# Mutations in a minibinder against an archaeal sigma 54 modulation protein

The target was the sigma 54 modulation protein / S30EA ribosomal protein from Archaea.

Target sequence: MEKTEQIQLKGIELLDEKEKKIADKLFDEYYTKIKRKIKNLTSLRIHIKEYNKEGKRKKYSINAETVSSGKIFKANSSDWNFAATIHDVFNKILTQAEHAYHTSDQH

Starting binder sequence: NEEELLNKILETGYTLRQLKRMFRRAYRRFGGNVKKASRALERRVPNLDMDVANVVVLEVMEEIRKEEAAQ

Every structure and effect reported here was predicted by computation, and none was measured.

## Design 1: K35I

K35I left the binder's predicted hold on the target much tighter. In binder helix 3, Lys35 had hydrogen-bonded to target Ser77 and Ser78 and paired with Asp88, but lay near the like-charged Lys92. Ile35 gave up those bonds and rested against target Asp79, Ala84 and Asp88, while binder Ala53 and Val57 gained contacts. Compact nonpolar packing apparently outweighed the salt bridge. This became the parent sequence.

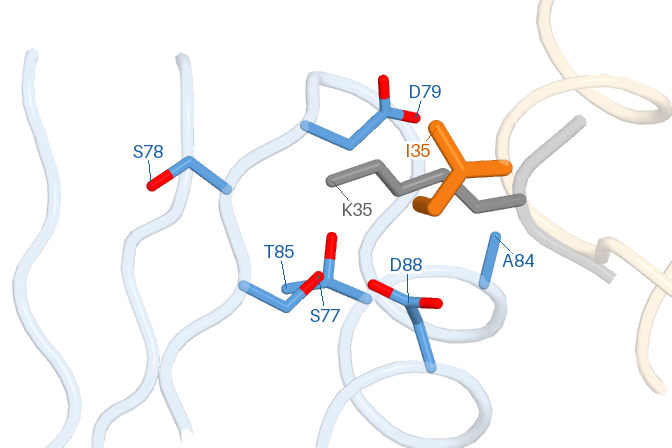
K35I, with the old side chain gray, the new one orange and target residues, including Asp79, Ala84 and Asp88, blue. The close-ups each come from a single predicted structure, whose polar contacts are dashed; a bond that most other predictions lack is treated as absent in the text.

## Design 2: A53I

A53I was expected to lower affinity sharply. The backbone of Ala53, in binder helix 4, had hydrogen-bonded to target Asn81. With Ile53, no reliable bound arrangement emerged, perhaps because a branched side chain prevented that close approach. The parent sequence stayed.

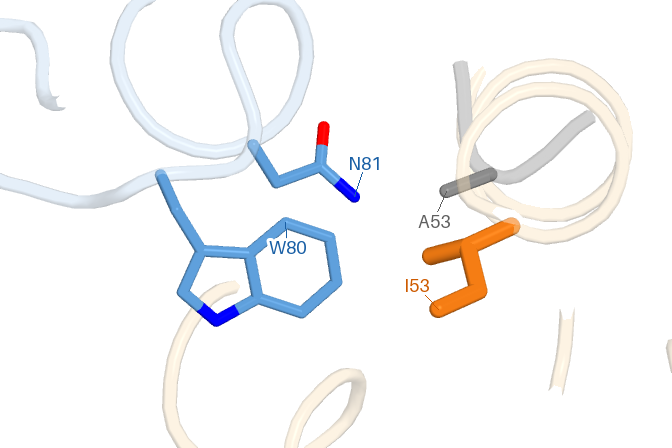
A53I near target Trp80 and Asn81.

## Design 3: V57D

V57D probably made a far worse binder. Val57, in binder helix 4, had rested on target Ala83 and Ala84, whereas the aspartate variant could not be placed with confidence. Burying a charge against two methyl groups was likely costly. Val57 was retained.

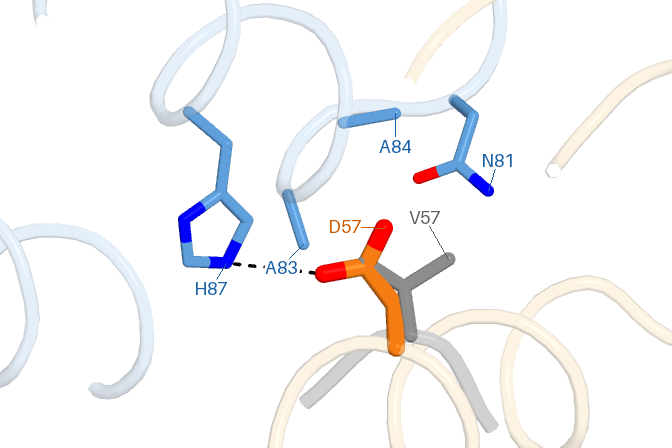
V57D near target Ala83 and Ala84.

## Design 4: M22I, L48I and E62D

Together, M22I, L48I and E62D pushed predicted binding upward. Binder position 22, in helix 2, had no lasting target contact either way. Loop residue 48 kept its backbone hydrogen bond to target Arg57, and Asp62 in helix 4 still paired with target Lys25 near Glu29. These unchanged contacts did not explain the gain. All three mutations entered the parent sequence.

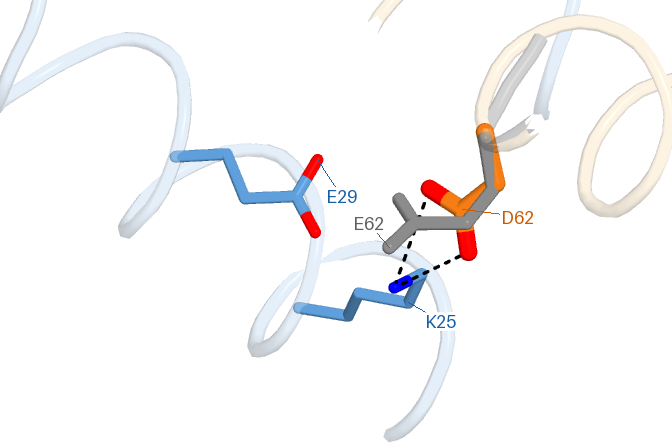
E62D near target Lys25 and Glu29.

## Design 5: E42D, N47E and D51Y

Between the parent sequence and the E42D, N47E, D51Y variant, neither was predicted to bind better. In binder helix 3, the shorter Asp42 kept the salt bridge to target Arg57 but lost a hydrogen bond to Trp80. Loop residue 47 still only grazed Arg57. In helix 4, Tyr51 lay against target Lys18 without the former charge pairing. New packing by binder Met50 and Val57 may have offset these losses. The mutations were not kept.

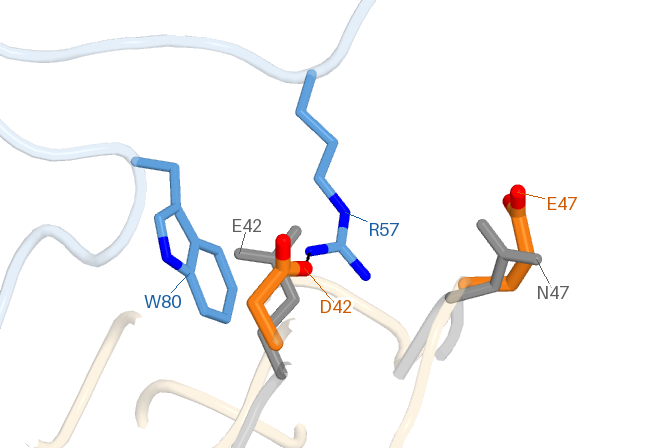
E42D and N47E near target Arg57 and Trp80.

## Design 6: I48L, M61L and D62E

I48L, M61L and D62E greatly loosened the modelled hold. Binder Leu48 kept its backbone bond to target Arg57, and Leu61 in helix 4 still touched target His87. However, Glu62 lost the salt bridge to target Lys25 while remaining near Glu29, and binder Glu42 lost its bridge to Arg57. Those losses may have contributed, though no single mutation could be blamed. The parent sequence stood.

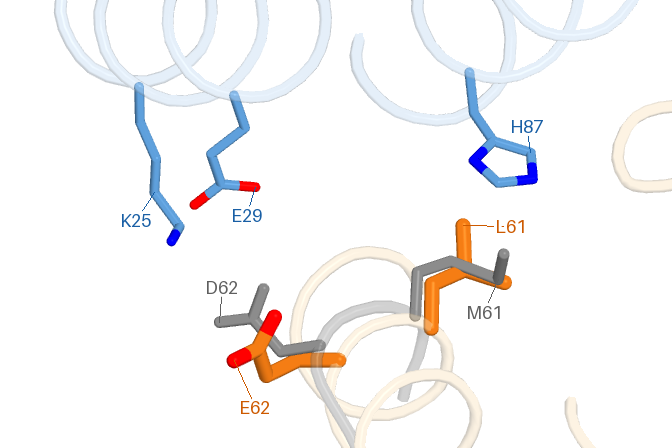
D62E and M61L near target Lys25, Glu29 and His87.

## Design 7: V57F

V57F was expected to reduce affinity severely. Binder Phe57 reached beyond target Ala83 and Ala84 to His87, and new contacts formed with Trp80. Yet binder Ala53 and Asn54 lost hydrogen bonds to target Asn81 and Phe82, and Leu58 left target Ile22. The ring probably wedged helix 4 out of position, so valine stayed.

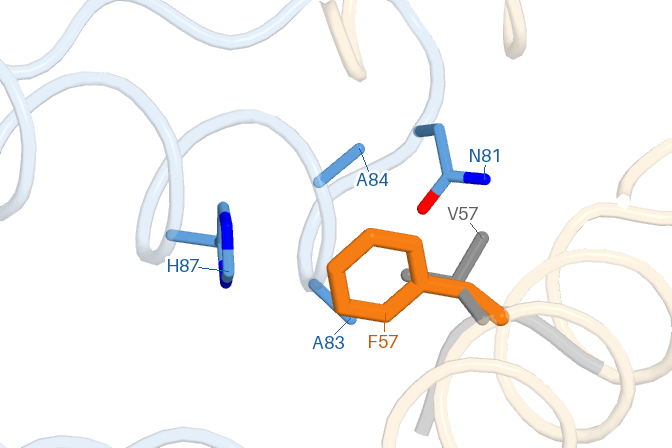
V57F near target Ala83, Ala84 and His87.

## Design 8: L5F

L5F probably made a better binder. Neither residue at this position in binder helix 1 held a persistent target contact. Elsewhere, binder Ser38 gained hydrogen bonds to target Trp80, and the Pro46 backbone gained one to target Arg57. The effect seemed indirect, possibly through the binder's own packing. Phe5 joined the parent sequence.

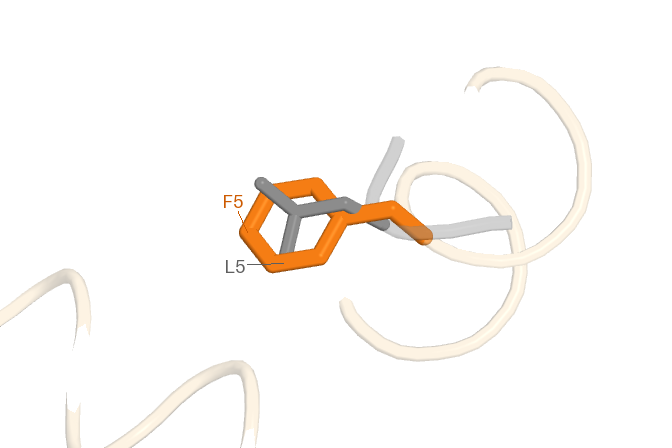
L5F, with no target residue close enough to be drawn.

## Design 9: I35K, R39H and D62R

I35K, R39H and D62R drove predicted binding far downward. Binder Lys35 regained a hydrogen bond to target Ser78 but lost Ala84. In helix 3, His39 replaced the salt bridge to target Asp79 with a hydrogen bond. Arg62 swapped one repulsion, from target Glu29, for another, from Lys25. The result agreed with the earlier preference for Ile35, although all three could have contributed. None was kept.

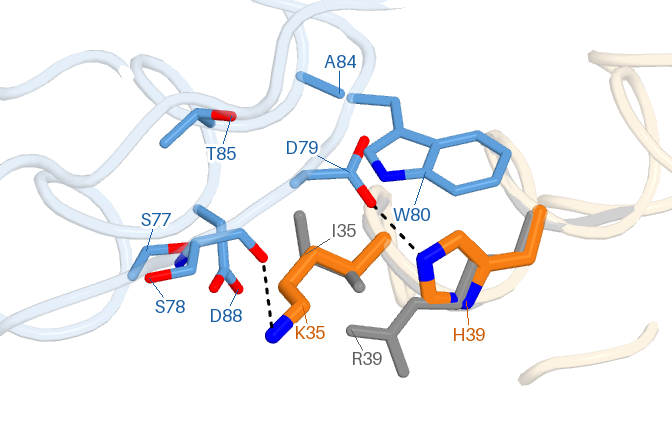
I35K and R39H near target Ser78, Asp79 and Ala84.

## Design 10: L58V

Neither the parent sequence nor the L58V variant emerged as the better predicted binder. In binder helix 4, Leu58 had contacted target Ile22, Leu26 and Ala83, while Val58 touched Ile22 and Lys25. A smaller aliphatic residue evidently covered this patch adequately. Leucine remained.

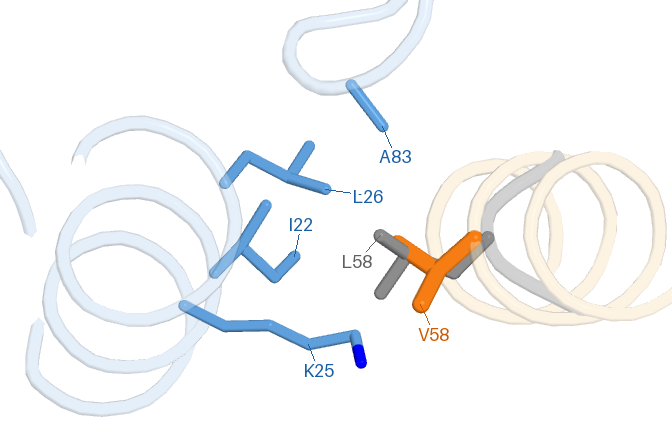
L58V near target Ile22, Lys25, Leu26 and Ala83.

## Design 11: I35W, I48K and L58Y

I35W, I48K and L58Y left the computed hold much looser. Binder Trp35 hydrogen-bonded to target Ser78 but lost Ala84. Lys48 lost both Arg57 and Trp80 on the target, plausibly through repulsion from the arginine. Tyr58 traded target Ala83 for Lys25. Bulk and charge may both have spoiled the fit, and the parent sequence was unchanged.

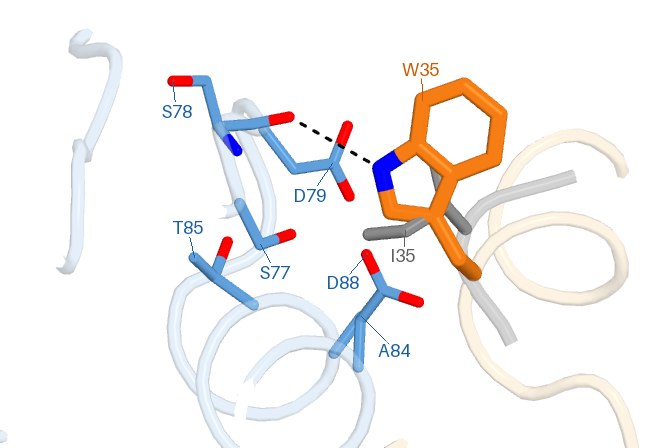
I35W near target Ser78, Asp79, Ala84 and Asp88.

## Design 12: V57A

V57A was expected to lower affinity. Binder Ala57 hardly reached target Asn81, Ala83 and Ala84, all of which valine had contacted. Alongside the aspartate and phenylalanine results, this suggested a site needing a medium-sized nonpolar side chain. Val57 stayed.

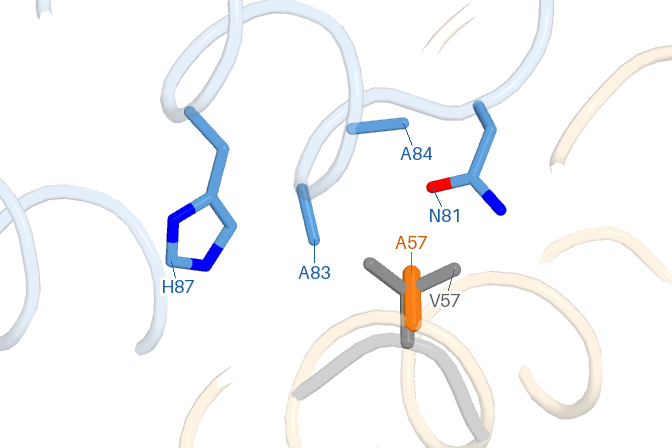
V57A near target Asn81, Ala83 and Ala84.

## Design 13: A53Q

A53Q probably made a much poorer binder. Binder Ala53 had nestled against target Trp80, with its backbone bonded to Asn81. Gln53 merely leaned on Asn81, and binder Ser38 lost bonds to target Asp79 and Trp80. As with isoleucine, there seemed too little room. Alanine was retained.

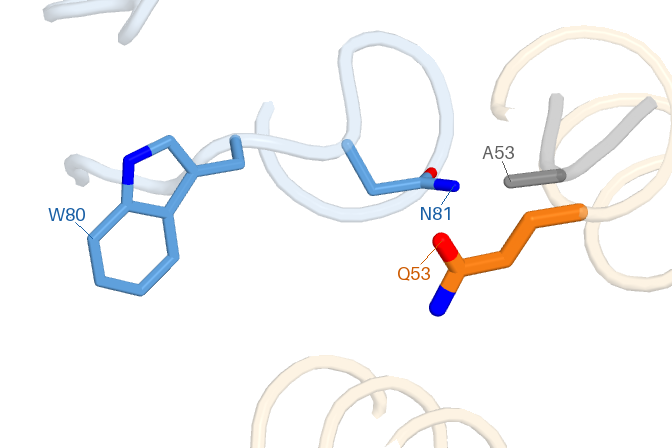
A53Q near target Trp80 and Asn81.

## Design 14: S38A, N54D and R65E

S38A, N54D and R65E pushed predicted binding downward. In binder helix 3, Ala38 touched target Asn81 but lacked serine's hydrogen bonds to Asp79 and Trp80. In helix 4, Asp54 preserved the bonds to the target backbone at Phe82 and Ala83. Glu65, replacing a loosely engaged arginine, paired with target Lys33 but sat near Glu29. The missing hydroxyl was a plausible cause, though never tested alone. The parent sequence stood.

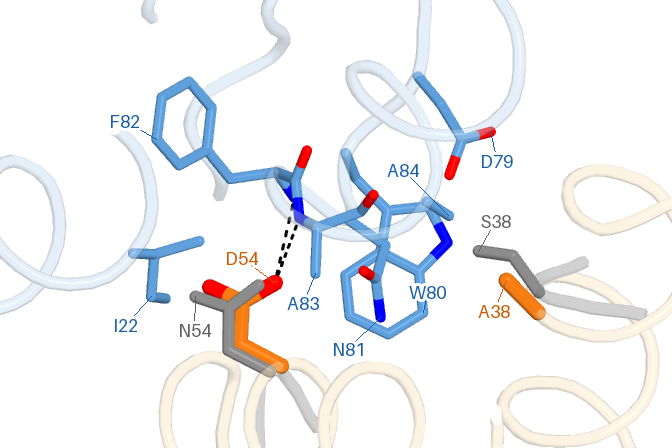
N54D and S38A near target Asp79, Trp80, Phe82 and Ala83.

## Design 15: N1V, E42S and L58H

Of the parent sequence and the N1V, E42S, L58H variant, the parent was the better predicted binder and was retained. The binder's N-terminal residue had no stable target contact either way. Ser42 lost the salt bridge to target Arg57 and the packing on Trp80. His58 kept target Ile22 and Leu26 but lost Ala83. Removing the acid or putting a polar ring on a nonpolar patch could each have hurt.

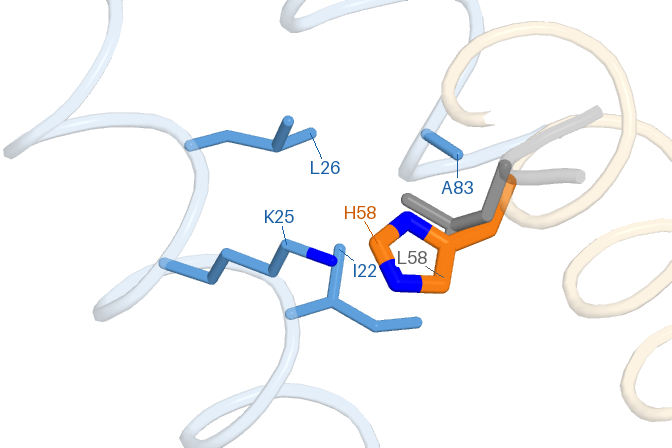
L58H near target Ile22, Leu26 and Ala83.

## Design 16: K8E

K8E left the modelled hold about as it was. In binder helix 1, Lys8 had sat near the like-charged target Lys18. Glu8 removed that repulsion but found no lasting partner, while binder Arg65 came near target Lys33. This position seemed peripheral, and the mutation was not kept.

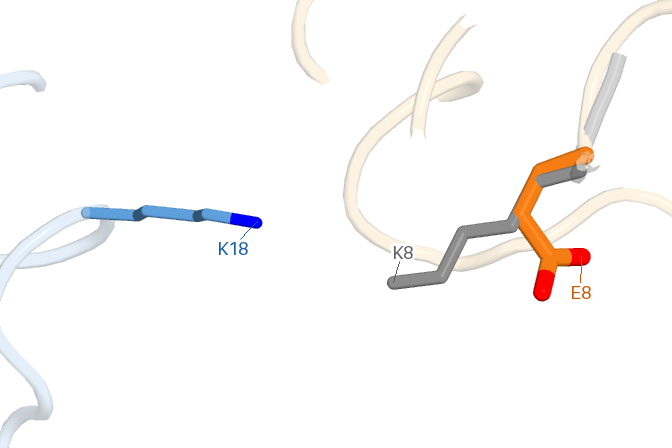
K8E near target Lys18.

## What the predictions favored

Design 8 was the best overall. It carried L5F, M22I, K35I, L48I and E62D, and was predicted to bind far better than the starting sequence, with a confidently modelled interface.

Final binder sequence: NEEEFLNKILETGYTLRQLKRIFRRAYRRFGGNVIKASRALERRVPNIDMDVANVVVLEVMDEIRKEEAAQ

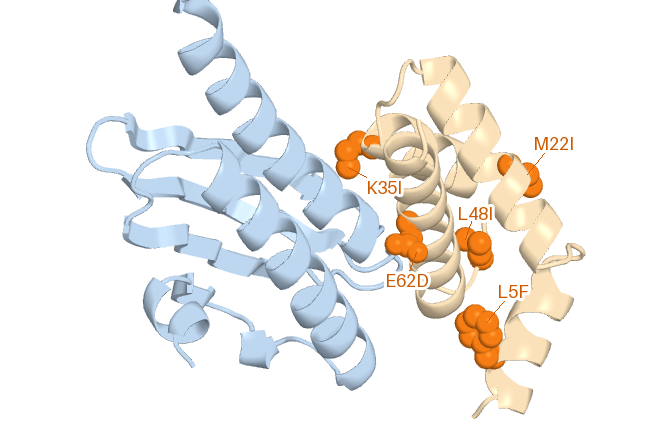
The whole final complex, with the target pale blue, the binder pale orange and side chains differing from the start as orange spheres.

The predictions favored a close fit of binder helices 3 and 4 against the target stretch from Asp79 to Asp88. Single mutations gave the clearest guidance for the binder: isoleucine over lysine at 35, a residue as small as alanine at 53, and a medium nonpolar residue such as valine at 57. Position 58 accepted leucine or valine against target Ile22. Phe5 helped without steadily touching the target.

Around this core, the favored binder had Ser38 bonding to target Asp79 and Trp80, Arg39 pairing with Asp79, an acid at 42 and Ile48 engaging target Arg57, and Asn54 bonding to the target backbone. These positions were changed only in combinations, so their individual worth was less certain.

The predictions argued against larger side chains at binder position 53 and against charge, bulk or truncation at 57. More tentatively, they disfavored large or polar rings at 35 and 58 and a positive charge at 48.